User: A proline in a glycine-rich loop stands out in this site on the target, a DUF1579 domain-containing protein.

Target sequence: MIGASAGALGIGAAALSPMTALAADSAGVVGTWDVQITDLSTPGGPATFEGVTTFAPGGVVVSMDSNGPSTGIGSWAKKPGHAFVGRFIQFGFDPQGTSKVVVSVSGKMSEEDSIAGTFTYKVYDLKGHVIFGDGNGTFTGKRFSAA

Starting minibinder: ITAEDLRLLLEDLLEARKAHPEVALSGVVKKNDRGGPQLEIPVASAKHRQNVIVFEDEDSGRYKIAYVRNPRVSFDYADTRAEAVEHIKARVGL

Predicted complex (target, then binder):
């Protein structure tokens, strides 16, 4: 009776969840991505570097940049139309002090193997002072499969 | 550290830049999120591409200098404007 009520509603929610709707095709934002990153806020023109980003079930994102000392850890969510948003924190360790970078991403998966989007970031010291507030750029990525 | 102190710091860097036309350097003094003055200096050359941010360290009263090149940030401190100018010149190739 109670279990049947929960199952009866099945909630068509499958259409609203990237892990459920797109998992029927085994395609979705969940997974690991080899990412090309372009920082548009670098003086003198765009600067590029590589990263790896994993979007895990349960809304956890982990991201590491080819030229950064700290792995970024944070949260992500599916949005309609194969879109996603996320936010993560990277710490920067320096002998004269630690910085905190908060990165916000907005992107979309196309085909089952490609992502693209934009990001912004703010740089803080550990007392919460905004050192640099205008960070921005773009990214593209390809799915990085186990085989 | 006052807005005038930071403006004079920027003026010294712009003067030094005259001998280094390969270095693009500009800046603005603005009010930061703590209500105090902050100097922001985008720097670009073949060897150096970063934002240099200067403000008063609230604990020590010293010039605090942040060199921002995402995701890397490094810090430096100076007791005087002249020292801050020399530290920045060395870092950005002036």
């Amino acid at each position: 009776m109670i279990g049947a009520s929960a199952g009866a509603l099945g909630i068509g929610a499958a259409a609203l969840s990237p892990m459920t709707a797109l998992a029927a095709d085994s395609a979705g934002v969940v997974g690991t991505w080899d990412v090309q990153i372009t920082d548009l806020s670098t003086p003198g023109g765009p600067a590029t570097f590589e990263g790896v980003t994993t979007f895990a079930p349960g809304g956890v994102v982990v991201s590491m940049d080819s030229n950064g000392p700290s792995t970024g850890i944070g949260s992500w969510a599916k949005k309609p139309g194969h879109a996603f948003v996320g936010r993560f924190i990277q710490f920067g360790f320096d002998p004269q002090g630690t910085s905190k970078v908060v990165v916000s991403v907005s992107g979309k998966m196309s085909e089952e193997d490609s992502i693209a989007g934009t990001f912004t970031y703010k740089v803080y010291d550990l007392k919460g002072h905004v050192i640099f507030g205008d960070g921005n750029g773009t990214f593209t990525g390809k799915r990085f499969s186990a085989a | 550290i006052t807005a005038e102190d930071l403006r004079l710091l920027l003026e010294d860097l712009l003067e030094a830049r005259k001998a280094h036309p390969e270095v693009a350097l500009s800046g603005v003094v603005k009010k930061n999120d703590r209500g105090g003055p902050q100097l922001e200096i985008p720097v670009a050359s073949a060897k150096h591409r970063q934002n240099v941010i200067v403000f008063e360290d609230e604990d020590s009263g010293r010039y605090k200098i942040a060199y921002v090149r995402n995701p890397r940030v490094s810090f430096d401190y100076a007791d005087t404007r002249a020292e801050a100018v020399e530290h920045i010149k060395a870092r950005v190739g002036l």

How do they meet?

Reply: All structures and binding changes here are computed, and none is confirmed by measurement. That proline, target Pro43, lies against binder Pro42, Ala44 and Asn51, while binder Arg49 hydrogen-bonds to the loop's backbone. The binder also contacts the target loop from Lys127 to Phe132 and the strands around Ser99 and Tyr121.

User: What happens if the binder has aspartate in place of Asn51, tryptophan in place of Phe55 and alanine in place of Val73?

Reply: Predicted binding is essentially unchanged, so the start remains the working design. Binder Asp51 still meets target Pro43 and Phe132, and binder Trp55 still covers target His129 and Ile131. Binder Ala73 trades packing against target Ser99 for a backbone hydrogen bond.

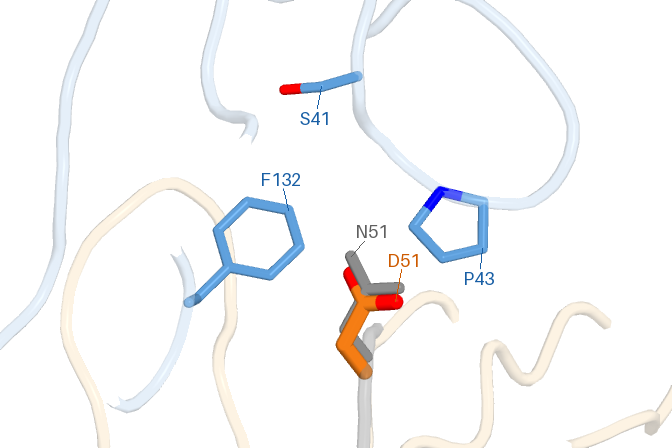
Aspartate (orange) in place of binder Asn51 (gray), with target Ser41, Pro43 and Phe132 in blue. Dashes in these pictures mark polar contacts in a single prediction; the text counts only contacts that most of the models share.

User: What about serine in place of Arg34, phenylalanine in place of Arg49 and glutamate in place of Asp59?

Reply: The calculation strongly disfavors this variant. Binder Phe49 rests against target Gly44, but its ring cannot replace arginine's hydrogen bonds to the target backbone at Pro43, Gly45 and Pro46. Binder Ser34 lets go of target Lys127 and His129. Either loss could matter, whereas binder Glu59 preserves the salt bridge to target Lys127.

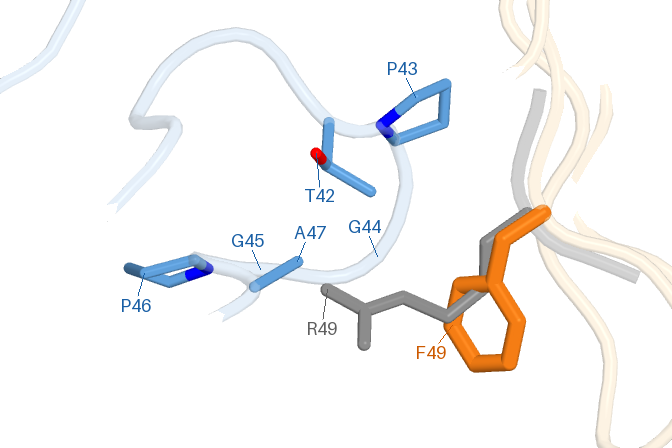
Phenylalanine in place of binder Arg49, beside target Thr42 through Ala47.

User: And lysine in place of Arg34, glutamate in place of Arg49 and isoleucine in place of Tyr77?

Reply: Predicted binding is reduced. Binder Lys34 keeps arginine's contacts and Ile77 stays peripheral. The likelier cause is binder Glu49, whose carboxylate cannot donate hydrogen bonds to the loop's carbonyls, although binder Lys64 also loses its salt bridge to target Asp125.

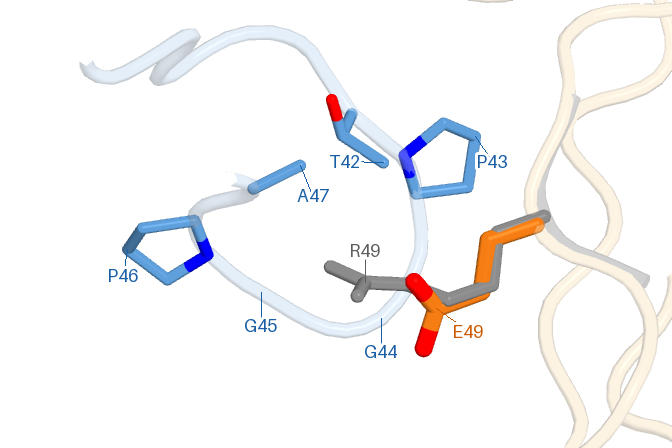
Glutamate in place of binder Arg49, beside target Thr42 through Ala47.

User: How about phenylalanine in place of Asn51 and tryptophan in place of Glu58?

Reply: Expected affinity stays about the same, and neither is kept. Binder Phe51 touches target Pro43 and Phe132 as asparagine does. Binder Glu58 only grazes target Lys127, and tryptophan finds no lasting partner.

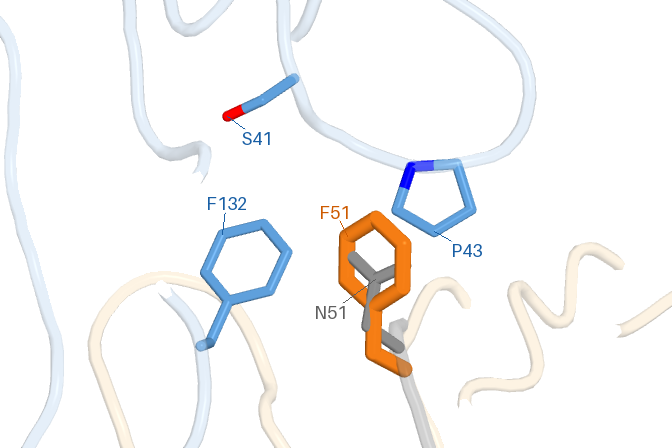
Phenylalanine in place of binder Asn51, with target Ser41, Pro43 and Phe132.

User: What of leucine in place of Gln38, serine in place of Arg49 and glutamate in place of Ala66?

Reply: These are expected to reduce affinity greatly. The binder cannot be placed reliably, so the new contacts are unknown. Plausibly, serine is too short to span the proline loop, and leucine cannot reproduce glutamine's hydrogen bonds to target His129 and Ile131.

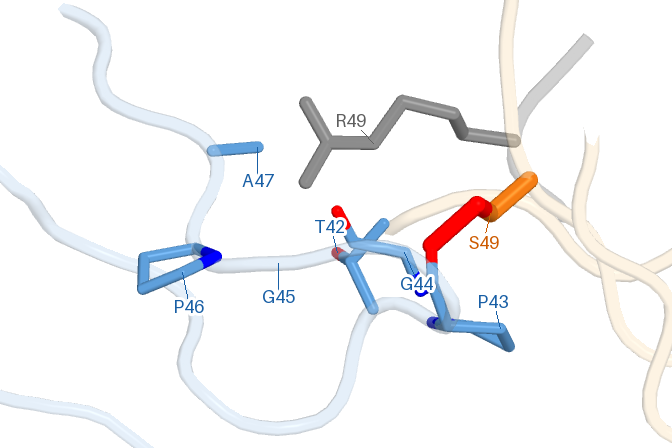
Serine in place of binder Arg49, with target Thr42 through Ala47.

User: And glutamate in place of Arg49 with serine in place of Asn70?

Reply: The pair is disfavored by the calculation. Binder Ser70 keeps the hydrogen bond to target Asp39 and adds others to target Tyr121 and Asn67. These apparently fail to compensate for binder Glu49 losing hold of the proline loop.

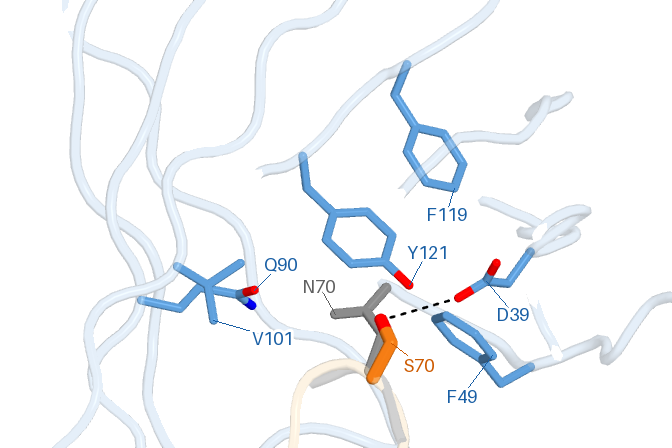
Serine in place of binder Asn70, near target Asp39, Val101 and Tyr121.

User: What about leucine in place of Asn70 and tyrosine in place of Arg72?

Reply: Predicted binding is about level, so the working design stands. Binder Leu70 gives up the hydrogen bond to target Asp39 but reaches target Val101 as well as Tyr121. Binder Tyr72 hydrogen-bonds to the backbone of target Asn67, which arginine only brushes. Gains and losses may cancel.

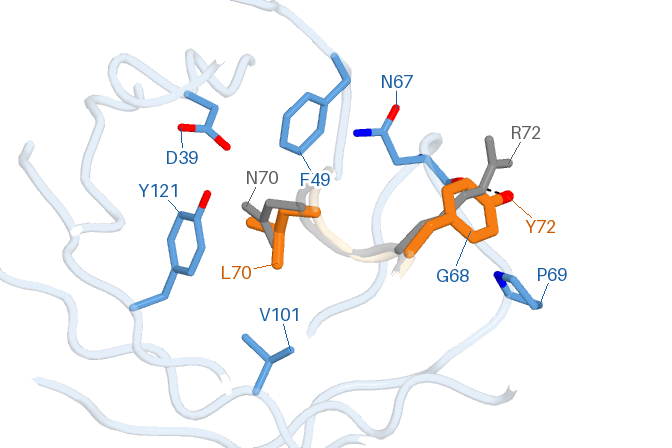
Leucine in place of binder Asn70 and tyrosine in place of Arg72, near target Asn67, Val101 and Tyr121.

User: And leucine in place of Gln50, arginine in place of Lys64 and leucine in place of Asn70?

Reply: This variant is expected to enhance affinity and becomes the working design. Binder Leu70 again leaves target Asp39 for hydrophobic contact with target Val101 and Tyr121. Binder Arg64 exchanges the salt bridge to target Asp125 for a hydrogen bond to the backbone of target Gln96, while binder Leu50 remains marginal. Since Leu70 also appears in a neutral variant, the credit belongs to the combination.

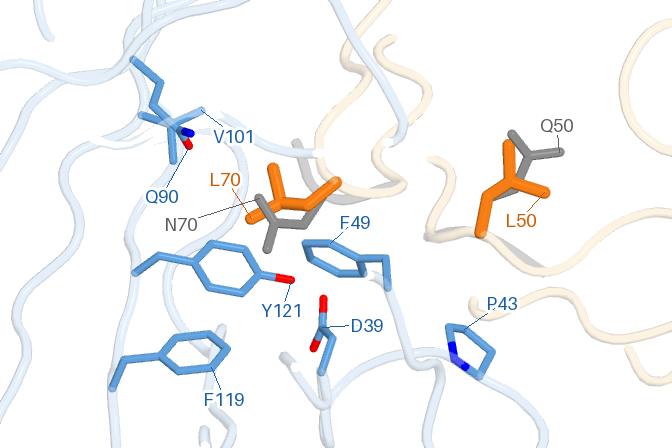
Leucines in place of binder Asn70 and Gln50, with target Asp39, Pro43, Val101 and Tyr121.

User: From there, what about leucine in place of Arg49, asparagine in place of Phe55 and threonine in place of Arg64?

Reply: Predicted binding is sharply reduced. Binder Leu49 merely skims the proline loop, binder Asn55 loses the ring's contact with target His129 and Ile131, and binder Thr64 no longer reaches target Gln96. Their separate costs cannot be distinguished.

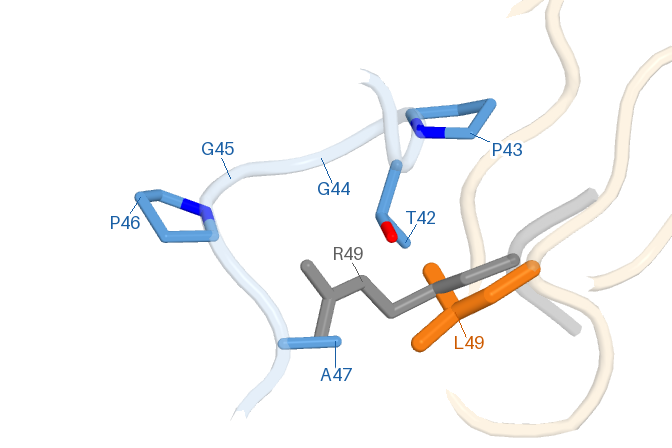
Leucine in place of binder Arg49, beside target Thr42 through Ala47.

User: And glutamate in place of both Arg34 and Val73?

Reply: A large reduction in affinity is expected. Binder Glu34 hydrogen-bonds to target His129 but releases the backbone of target Lys127, and neighboring binder Asp33 loses its hold on that loop. Binder Glu73 keeps valine's contacts and hydrogen-bonds to target Ser99, yet placing a charge against target Val123 may be costly.

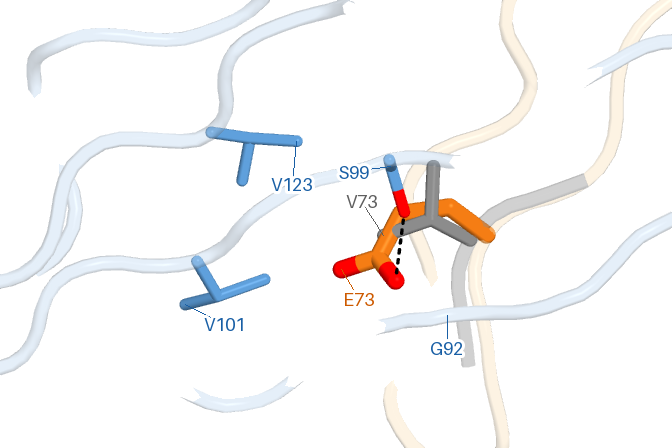
Glutamate in place of binder Val73, near target Ser99, Val101 and Val123.

User: How do isoleucine in place of Phe55 and threonine in place of Phe75 fare?

Reply: The calculation disfavors them. Binder Ile55 loses target His129 and Ile131. Binder Thr75 stays against target Gln96 and Gly97, but loses target Thr98, Ser99 and Ile131, along with the backbone hydrogen bond to target Asp94. The rings probably fill space that smaller side chains cannot.

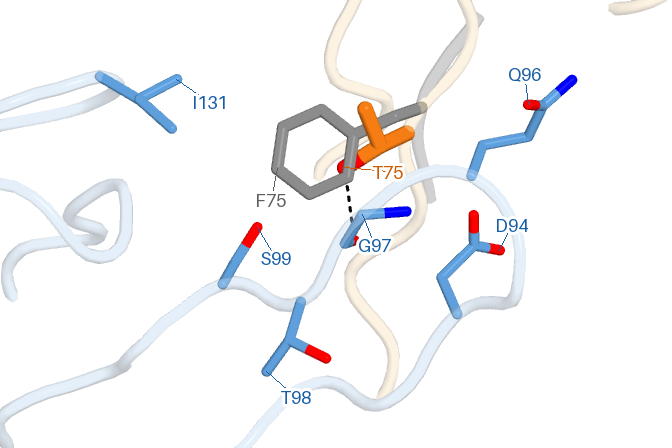
Threonine in place of binder Phe75, with target Asp94, Gln96, Gly97 and Ile131.

User: What about tryptophan in place of Val68 and tyrosine in place of Arg72?

Reply: Predicted binding is much reduced. Binder Trp68 extends beyond target Phe132 to Val101, Tyr121 and Val123, while binder Tyr72 makes only glancing contact. Crowding may be responsible, since binder Leu70 loses target Val101, and binder Arg49 and Arg64 lose hydrogen bonds to target Pro46 and Gln96, respectively.

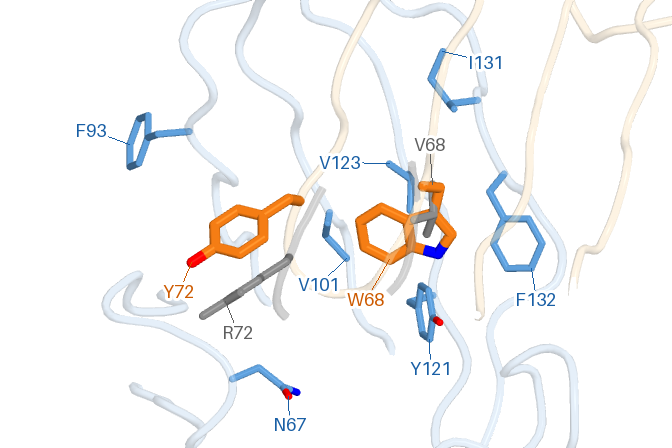
Tryptophan in place of binder Val68 and tyrosine in place of Arg72, near target Asn67, Val101, Tyr121 and Phe132.

User: And leucine in place of Pro42, phenylalanine in place of Ala44 and valine in place of Asp59?

Reply: This set is heavily disfavored by the calculation. Binder Leu42 and Phe44 still touch target Pro43, but binder Val59 forfeits the salt bridge to target Lys127. That loss or the added bulk could contribute, though the contacts do not clearly explain so large a drop.

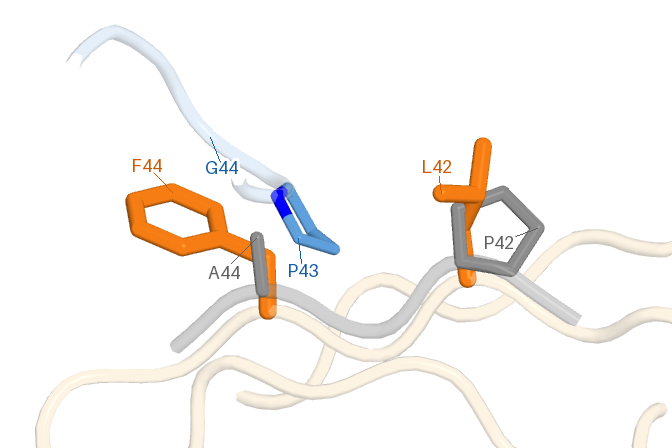
Phenylalanine in place of binder Ala44 and leucine in place of Pro42, with target Pro43 and Gly44.

User: What of proline in place of Asn51, glycine in place of Ser74 and glutamine in place of Asp76?

Reply: Expected affinity falls steeply. The substituted positions keep their contacts, but binder Asp33, Leu70 and Val73 slip off target His129, Val101 and Val123, respectively. Proline and glycine generally suit strands poorly, so they may disturb the binder's sheet.

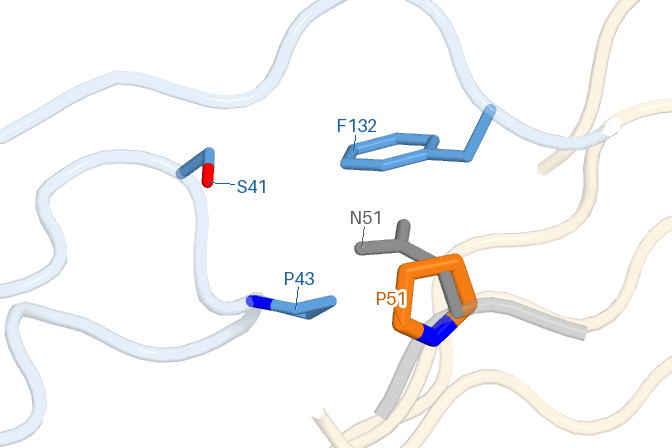
Proline in place of binder Asn51, with target Ser41, Pro43 and Phe132.

User: And tyrosine in place of Glu40 with histidine in place of Asn51?

Reply: Predicted binding is improved, and both join the working design. Binder Tyr40 makes little contact but removes a negative charge near target Asp134. Binder His51 keeps target Pro43 and Phe132 and adds a hydrogen bond to the backbone of target Ser41. Relieved repulsion, the new bond or both could be responsible.

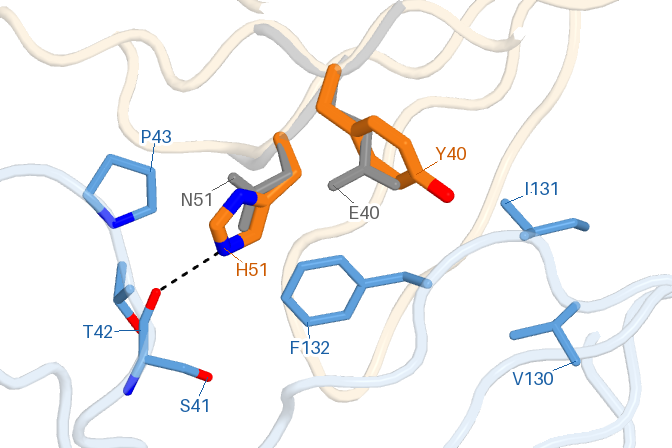
Histidine in place of binder Asn51 and tyrosine in place of Glu40, near target Ser41, Pro43, Val130 and Phe132.

User: Which design comes out best overall?

Reply: The predictions favor that variant, which differs from the start by carrying Tyr40, Leu50, His51, Arg64 and Leu70.

Its sequence: ITAEDLRLLLEDLLEARKAHPEVALSGVVKKNDRGGPQLYIPVASAKHRLHVIVFEDEDSGRYRIAYVRLPRVSFDYADTRAEAVEHIKARVGL

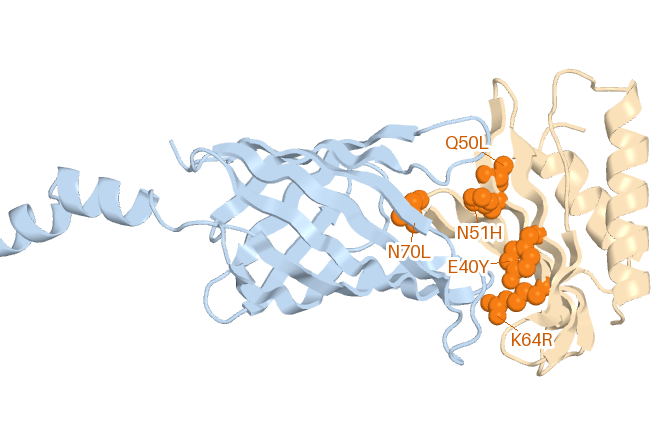
The whole complex, with the target pale blue, the binder pale orange and the side chains that differ from the start as orange spheres.

User: What does this target want from a binder?

Reply: The predictions favor hydrogen-bond donors facing the backbone of its loops. Binder Arg49 is the clearest case, as every variant replacing it is disfavored, though always alongside other substitutions. Binder Arg34 and Gln38 similarly engage the target loop around His129, with binder Asp59 pairing with target Lys127.

They also favor aromatic rings at binder positions 55 and 75 around target Ile131, and compact nonpolar side chains at binder positions 42, 44, 68 and 73. Binder Leu70 against target Val101 and Tyr121 is favored together with binder Arg64 and Leu50, as is binder His51 together with an uncharged position 40.

On the binder, the calculations suggest avoiding acidic residues at positions 34, 49 and 73, a bulky ring at 68, and proline or glycine introduced into the interface strands.